# An antibody Fv against a putative monooxygenase from Paracoccaceae

Target sequence: MALTILAQVRAVSGTEDQTRAEMTKLLAPTRAEAGCLFYDFYADNNDPCLFLFFEEWESRAHLEAHLQSPHLQACRAATADLGLTWVVNELSKVE

Starting Fv, numbered sequentially along each chain: VH: QVQLVESGGGVVQPGRSLRLSCASSGFDFEDYSMHWVRQPPGKGLEWVAFIRSDSDRKYYSDSVKGRFTISRDNSKNTVYLQMNSLRAEDTALYYCARLDAIDDDGKIENYWGQGTLVTVSS VL: EIVLTQSPSSLSASVQDRVTITCRASQVIDITLAWFQQKPGKAPKLLIYAADKLVSGVPSRFRGSGSGTDFTLTISSLQPEDFATYYCQQKDRRSRTFGGGTKVDIK

Modelled complex:
């Protein structure tokens, strides 16, 4: 079953440009994964430290493969010292 | 074994309608998205439409948007393509496909049917 | 919209030749490119995804390379079963875009 994910990333002030750059590197390799149905990255128009991913995956197995991917592991390593805060929601469409 | 079998192709006049079916077996059809891809005789491949496992998301190429409707019946393991207002340029072999499959080892797989031929001519 | 331009549109080659096929995207697509093989009367077969990742069971003589806009499929030593038409394909979320194809004929 398809999964809908909204992932919020909050950067510490002063790290927002680096955070944006590292997260942007995820887009192409993630979109090339099997079962990545949708993967877009957003910056909040009012809060320069707030970023969001809107994601759709063919199945939980596909999402789990993504979470173990080399590009996600590289992103985690590159941002390990930035103090990022994540909020991740798995969503169901109400209507 | 995964199997996809298209049917419903034929010869029709421009402006008429045709409904294609794709019967599936060998996997849990209700869990997976399906595509239609077409190939005009002697020409290249063209993606046509997508439907998510729950029918909640449907997407179409610009060349067919507004004329074609993709649907599915998970109780029958079947995906459909309703083709209205057919044009000569819709003449093609129509494949159904599962393009986002992975095997038991997490490796990429694609599954395609044999195709069903649609000929639109006066 | 993204246009994929393959070249050459056709070529003739002998068994054991090295064959190179190119695909150019009209805008940067990074690595969201796949390669398919299609034999006459058969459905397409996926060879390579994510620009350079070989699908399980595909012979290692097939290699993909490139990123951004310029991509290459190389067959290092052409075999009789490799005479086919090859398509590049870009994955755009849930949709797909195909190149025009490259027919590889026996000389």
């Amino acid at each position: 079953m398809a999964l809908t994910i909204l992932a919020q990333v909050r950067a510490v002030s002063g790290t927002e440009d680096q955070t944006r750059a590292e997260m942007t590197k995820l887009l192409a390799p993630t979109r090339a994964e099997a079962g990545c149905l949708f993967y877009d990255f957003y910056a909040d128009n009012n809060d320069p430290c707030l970023f969001l991913f809107f994601e759709e995956w063919e199945s939980r197995a596909h999402l789990e493969a993504h979470l173990q991917s080399p590009h996600l592991q590289a992103c985690r390593a590159a941002t390990a010292d930035l103090g990022l805060t994540w909020v991740v929601n798995e969503l169901s469409k109400v209507e | 074994q995964v199997q996809l079998v298209e049917s419903g192709g034929g010869v029709v006049q421009p402006g008429r309608s045709l409904r294609l079916s794709c019967a599936s077996s060998g996997f849990d059809f209700e869990d997976y998205s399906m595509h239609w891809v077409r190939q005009p005789p002697g020409k290249g491949l063209e993606w046509v439409a997508f439907i998510r496992s729950d029918s909640d998301r449907k997407y179409y190429s610009d060349s067919v948007k507004g004329r074609f409707t993709i649907s599915r019946d998970n109780s029958k393991n079947t995906v459909y393509l309703q083709m209205n207002s057919l044009r000569a340029e819709d003449t093609a072999l129509y494949y159904c496909a599962r393009l986002d499959a992975i095997d038991d080892d997490g490796k990429i797989e694609n599954y395609w049917g044999q195709g069903t031929l649609v000929t639109v001519s006066s | 919209e993204i246009v994929l331009t393959q070249s050459p549109s056709s070529l003739s080659a002998s068994v054991q030749d090295r064959v190179t096929i190119t695909c150019r995207a009209s805008q940067v697509i990074d690595i969201t490119l796949a390669w398919f093989q299609q034999k006459p009367g058969k459905a397409p077969k996926l060879l390579i995804y994510a620009a350079d990742k070989l699908v399980s069971g595909v012979p290692s003589r097939f290699r993909g390379s490139g990123s951004g806009t310029d991509f290459t499929l190389t067959i290092s030593s052409l075999q009789p079963e490799d005479f086919a038409t090859y398509y590049c394909q870009q994955k755009d979320r849930r949709s797909r875009t195909f190149g025009g194809g490259t027919k590889v004929d026996i000389k």

Nothing was measured in the laboratory; all structures and effects on binding were computed predictions.

## The heavy-chain and light-chain loops

The first mutant, heavy-chain D54I, replaced a CDR-H2 aspartate that had no stable contact with the target. Predicted engagement of the target waned, so the starting design remained the template, the best design so far and the basis for the next mutant. The isoleucine mutant could not be placed reliably on the target, and contacts did not explain the loss.

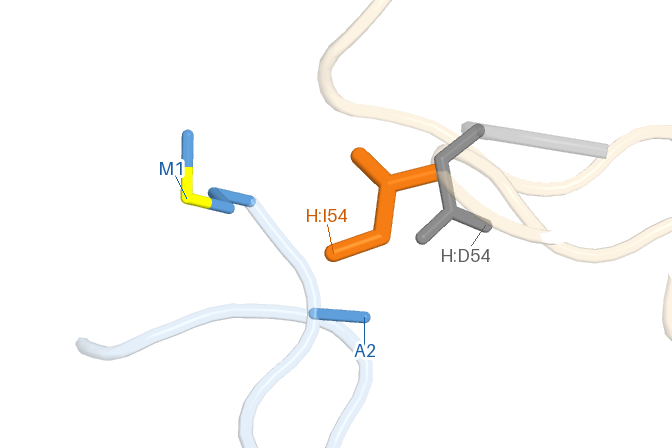
Heavy-chain D54I, with the old side chain in gray, the new one in orange and target M1 and A2 in blue. Only one of the repeated predictions is pictured each time, with dashes for its possible hydrogen bonds; only those that persist from model to model count as bonds in the text.

Light-chain I31L changed a CDR-L1 isoleucine that rested on A28, P29 and A32 in a target helix. Carrying it, the binder formed a predicted interaction that roughly matched that of the template, and the replacement was not kept. Leucine only grazed those residues, while light-chain A50 came to lie against target A32. That gain may have offset the looser fit.

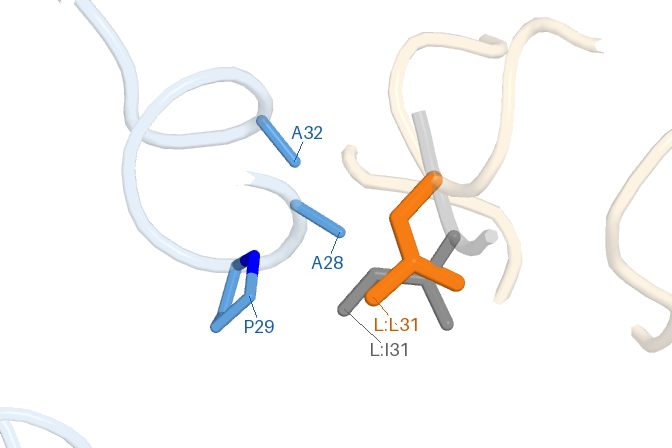
Light-chain I31L beside target A28, P29 and A32.

Next came light-chain K91L, at a CDR-L3 lysine that hydrogen-bonded to the backbone of target E33 and C36. It greatly worsened predicted binding and was dropped. No dependable pose emerged, but a leucine side chain cannot donate hydrogen bonds, so the loss of an anchor on this target loop was a likely cause.

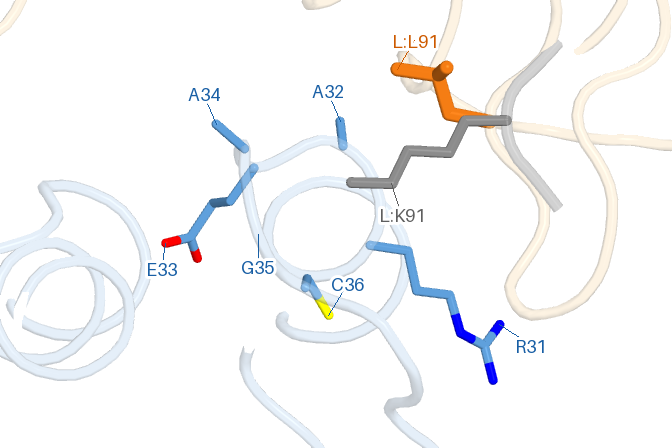
Light-chain K91L, with the mutant laid onto the earlier design's pose, near target R31 through C36.

Light-chain D30V replaced a CDR-L1 aspartate that lay against target A28. The computed result was much weaker binding, and the template stood. The mutant's position on the target was uncertain. Valine might have seemed a natural neighbor for alanine, so the result suggested that the aspartate's charge or polarity mattered in a way this contact did not show.

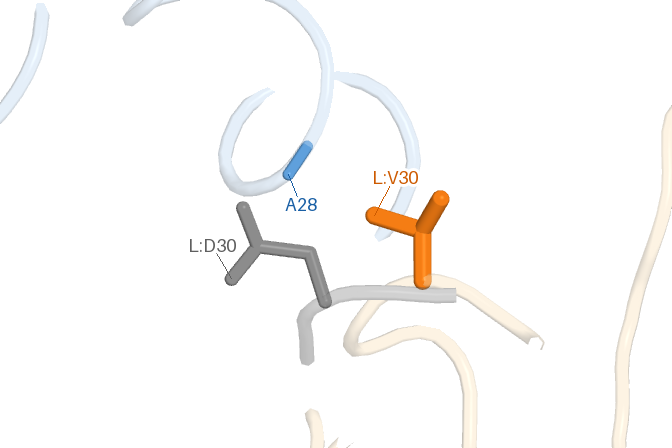
Light-chain D30V next to target A28.

Heavy-chain Y32R exchanged a CDR-H1 tyrosine that leaned on target E58. In predicted binding, the advantage went to the template. Arginine could in principle pair with the glutamate, but there was no reliable pose to support such a pairing. The flat ring may have supplied a fit that a flexible side chain could not.

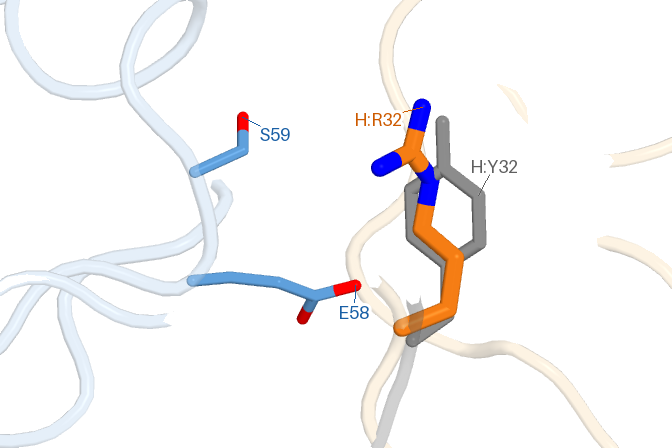
Heavy-chain Y32R with target E58 and S59.

## CDR-L3 and the target strands

Light-chain R94Y replaced an arginine that lay against target L37 and F38 and formed a salt bridge with target E56. Modelled engagement intensified greatly, and this mutant became the template.

Tyrosine kept the L37 contact and hydrogen-bonded to E56. Elsewhere, heavy-chain Y32 gained contact with target H62, and heavy-chain I102 with target A61. Less favorably, heavy-chain D100 approached the like-charged target E58, and heavy-chain D56 stopped packing against target K93. A rigid ring with a polar tip plausibly suited a site where a hydrophobic residue adjoined an acidic one, though the heavy-chain shifts may also have contributed.

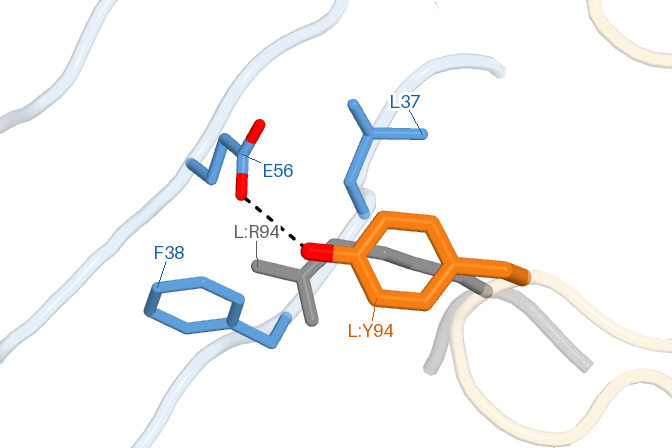
Light-chain R94Y facing target L37, F38 and E56.

Light-chain R93Y altered the neighboring arginine, which touched target F38 and made a salt bridge with target D40. With this replacement, the predicted interaction was about as strong as that of the template, which was retained. Tyrosine stayed against F38 and hydrogen-bonded to target R31 and D40, apparently compensating for the salt bridge. Heavy-chain R52 lost its packing against target E56, while heavy-chain D100 moved clear of target E58.

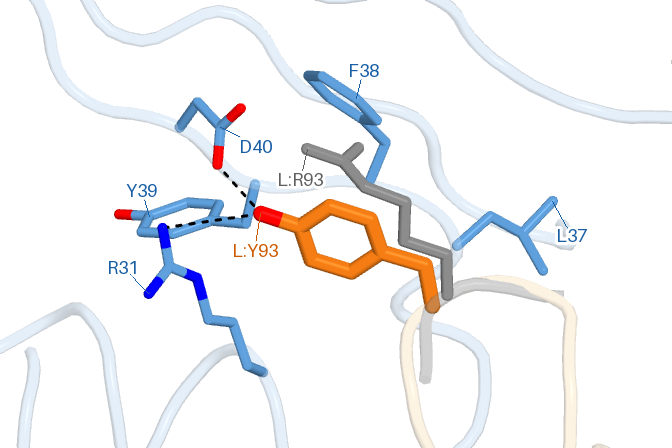
Light-chain R93Y among target R31, F38, D40 and their neighbors.

Light-chain R93L put a leucine in place of the same arginine beside target F38 and D40. It made predicted binding far worse and was discarded. Leucine touched target R31 and F38 but offered D40 nothing, and heavy-chain Y32, R52 and D100 lost contacts with target H62, E56 and G35, respectively. Since arginine and tyrosine both served here, the position seemed to need a polar partner for D40, though not necessarily a charged one.

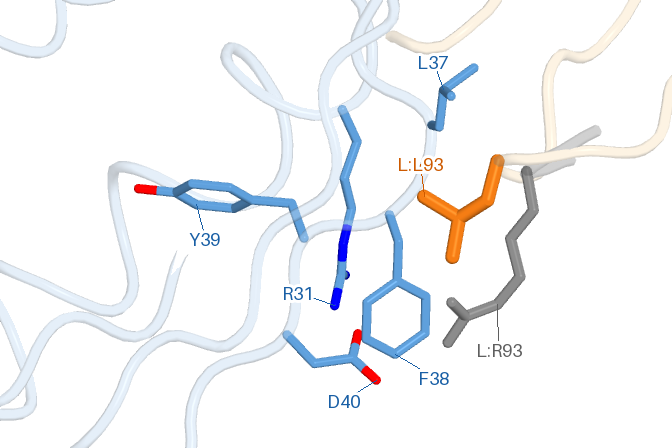
Light-chain R93L with target R31 and the stretch from L37 to D40.

## Around the target's N-terminus, A32 and E56

Heavy-chain S53L enlarged a CDR-H2 serine that only brushed target M1 and A2. The computation gave weaker binding, leaving the template in place. Leucine made fuller contact with both residues, and heavy-chain S33 settled against target E58. However, heavy-chain D31 lost its hydrogen bond to the target M1 backbone, and heavy-chain Y32 and R52 lost their packing against target E58 and A2. The added bulk probably displaced more useful contacts than it made.

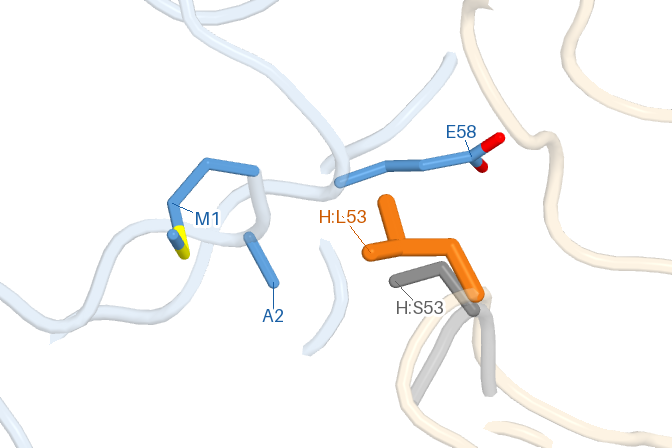
Heavy-chain S53L near target M1, A2 and E58.

Light-chain I31Y placed an aromatic ring where isoleucine met target A28, P29 and A32. Between mutant and template, the predicted advantage lay with the template. Tyrosine retained only the A28 contact. Heavy-chain D31 gained packing and a backbone hydrogen bond with target M1, while heavy-chain D100 moved away from target E58 and lost its bond to target G35. Given that leucine had been tolerated, this helix face appeared to prefer a medium-sized aliphatic side chain.

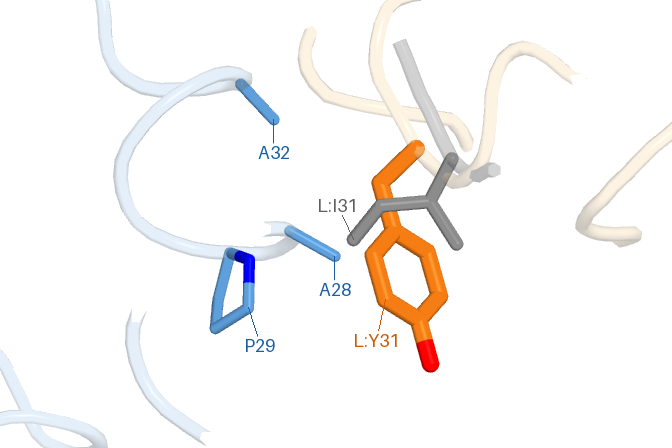
Light-chain I31Y alongside target A28, P29 and A32.

Light-chain K91L was then made on the template containing R94Y, again removing the lysine that bonded to the backbone of target E33 and C36. Predicted engagement waned, and the lysine stayed. Leucine found no lasting contact, and heavy-chain D100 drew away from target G35 and E58, although heavy-chain D31 gained a backbone bond with target M1. Losses on both templates suggested that this target loop needed a hydrogen-bond donor.

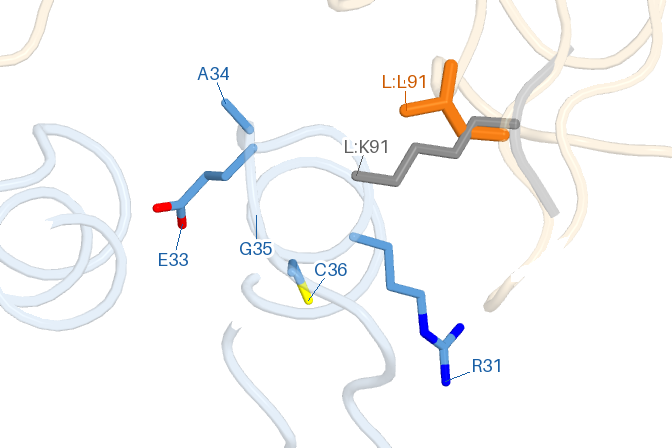
Light-chain K91L by target R31, E33, A34, G35 and C36.

Heavy-chain R57H replaced a CDR-H2 arginine that, in this template, formed a salt bridge with target E56. Carrying it, the binder was predicted to interact more weakly than the template, which was kept. Histidine made no consistent contact, and the salt bridge between heavy-chain D56 and target K93 also disappeared. Shorter and mostly neutral, histidine probably lacked the reach and charge to hold E56.

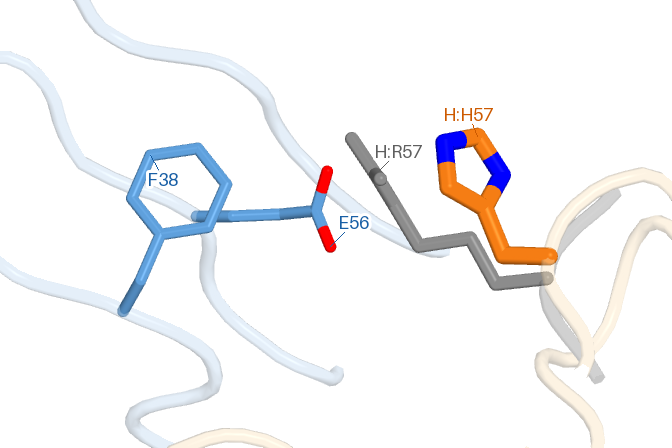
Heavy-chain R57H with target F38 and E56.

Another mutant, light-chain Y94I, removed the tyrosine that touched target L37 and hydrogen-bonded to target E56. It sharply worsened expected binding, so the tyrosine was retained. Isoleucine had no stable hold on the target, and heavy-chain Y32 and R52 lost their packing against target E58 and E56. Hydrophobicity alone seemed insufficient here, since both arginine and tyrosine had offered length and a polar end.

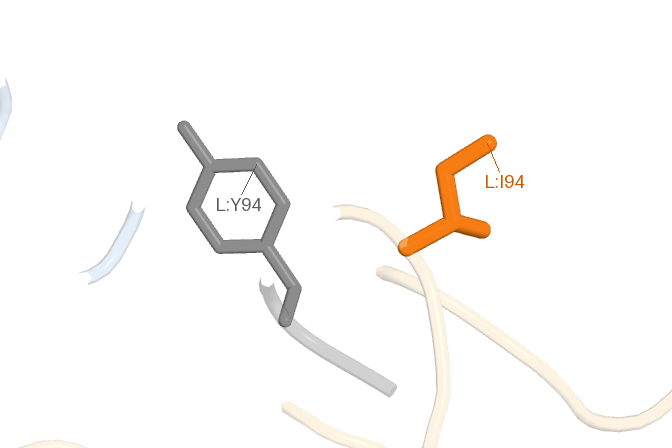
Light-chain Y94I, with the old binder laid onto the new pose and no target residue close enough to be drawn.

Light-chain Y49F took the hydroxyl from a framework tyrosine that skimmed target A32. Computed binding was essentially unaltered, and the template did not change. Phenylalanine made the same faint contact, suggesting that the hydroxyl was dispensable. Heavy-chain D100 lost both its hydrogen bond to target G35 and its unfavorable closeness to target E58, changes that may have cancelled.

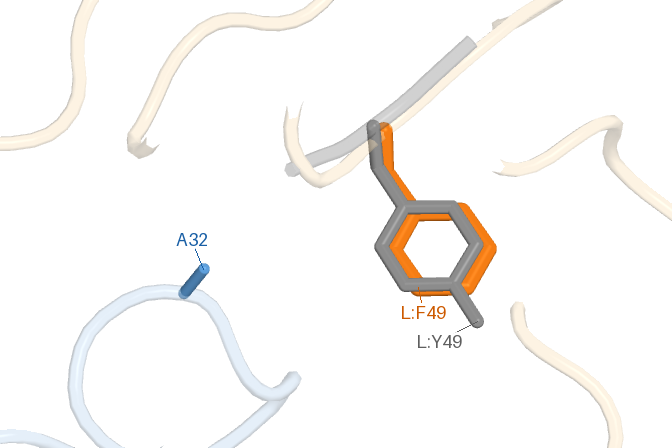
Light-chain Y49F beside target A32.

## CDR-H1 and the light-chain framework

Heavy-chain S33R replaced a serine that hydrogen-bonded to target E58 through both its backbone and its side chain. Against the template, predicted binding was close to a tie, and the replacement was not adopted. Arginine kept the backbone bond, lay against target L37 and E58, and formed a salt bridge with E58, while light-chain K91 gained contact with target A32. Yet heavy-chain R52 lost its packing against target A2, L37 and E56. The new arginine may have won its contacts at the expense of that one.

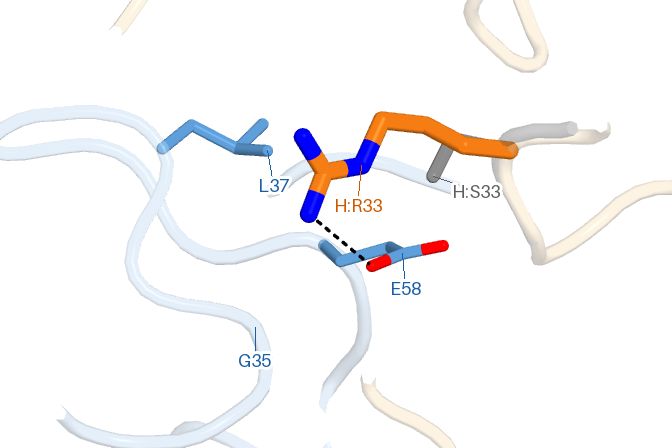
Heavy-chain S33R near target G35, L37 and E58.

Heavy-chain S33V exchanged the same serine, with its hydrogen bonds to target E58, for a small hydrophobic residue. Predicted engagement intensified markedly, and the mutant became the new template.

Valine preserved the backbone bond and fitted against target L37 and E58. Heavy-chain R52 kept its contacts with target A2 and L37 and gained a hydrogen bond to target T4. Heavy-chain E30 formed a backbone bond with target M1, and heavy-chain D56 again rested on target K93. In exchange, heavy-chain Y32 and R52 lost packing against target E58 and E56, and heavy-chain D100 lost a hydrogen bond to target G35. Valine probably helped by covering L37 without crowding heavy-chain R52.

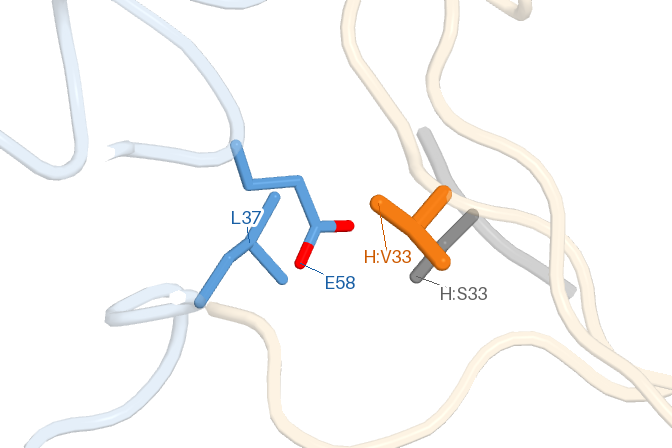
Heavy-chain S33V facing target L37 and E58.

Light-chain Y49I put a branched side chain in place of the framework tyrosine that lightly touched target A32. With it, the binder's modelled interaction was weaker than that of the template, and the replacement was rejected. Isoleucine made no persistent contact, and light-chain K91 lost a hydrogen bond to the backbone of target R31. As phenylalanine had been tolerated on the previous template, the ring may have helped position nearby binder residues.

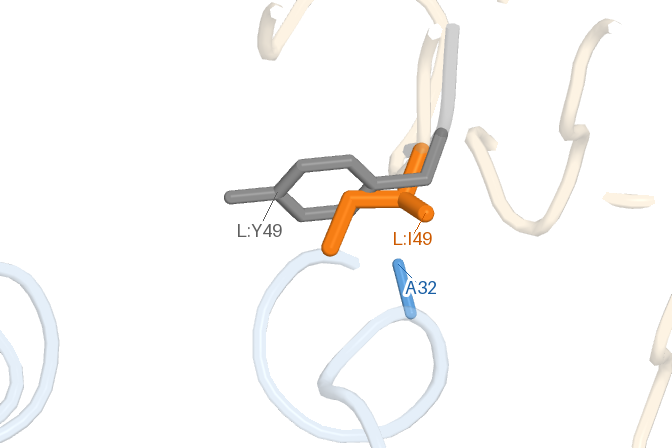
Light-chain Y49I with target A32.

## The whole interface

The best design carried light-chain R94Y + heavy-chain S33V. It was predicted to bind far better than the starting Fv, and its interface was modelled with confidence.

Final sequence: VH: QVQLVESGGGVVQPGRSLRLSCASSGFDFEDYVMHWVRQPPGKGLEWVAFIRSDSDRKYYSDSVKGRFTISRDNSKNTVYLQMNSLRAEDTALYYCARLDAIDDDGKIENYWGQGTLVTVSS VL: EIVLTQSPSSLSASVQDRVTITCRASQVIDITLAWFQQKPGKAPKLLIYAADKLVSGVPSRFRGSGSGTDFTLTISSLQPEDFATYYCQQKDRYSRTFGGGTKVDIK

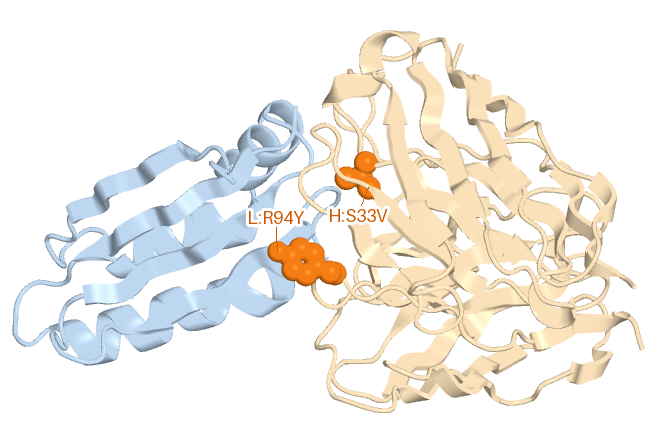
The final complex, with the target in pale blue, the binder in pale orange and side chains that differ from the start as orange spheres.

The predictions favored close packing around target L37 combined with hydrogen bonds to the nearby glutamates. That meant a tyrosine at light-chain 94 to reach target E56, and a compact valine at heavy-chain 33 with its backbone bonded to target E58. They also favored lysine at light-chain 91 for the backbone of the target's E33 to C36 loop, arginine or tyrosine at light-chain 93 for target D40, and arginine at heavy-chain 57 for target E56. Heavy-chain R52 spanned target A2, T4, L37 and E56, though it was never replaced to test its role.

Along the target helix, the predicted preferences were isoleucine or leucine at light-chain 31, an aromatic ring at light-chain 49, and aspartate at light-chain 30, which paired with target R31 in the final model. The predictions argued against trading polar anchors for aliphatic side chains, adding bulk at light-chain 31 or heavy-chain 53, and placing arginine at heavy-chain 32 or isoleucine at heavy-chain 54.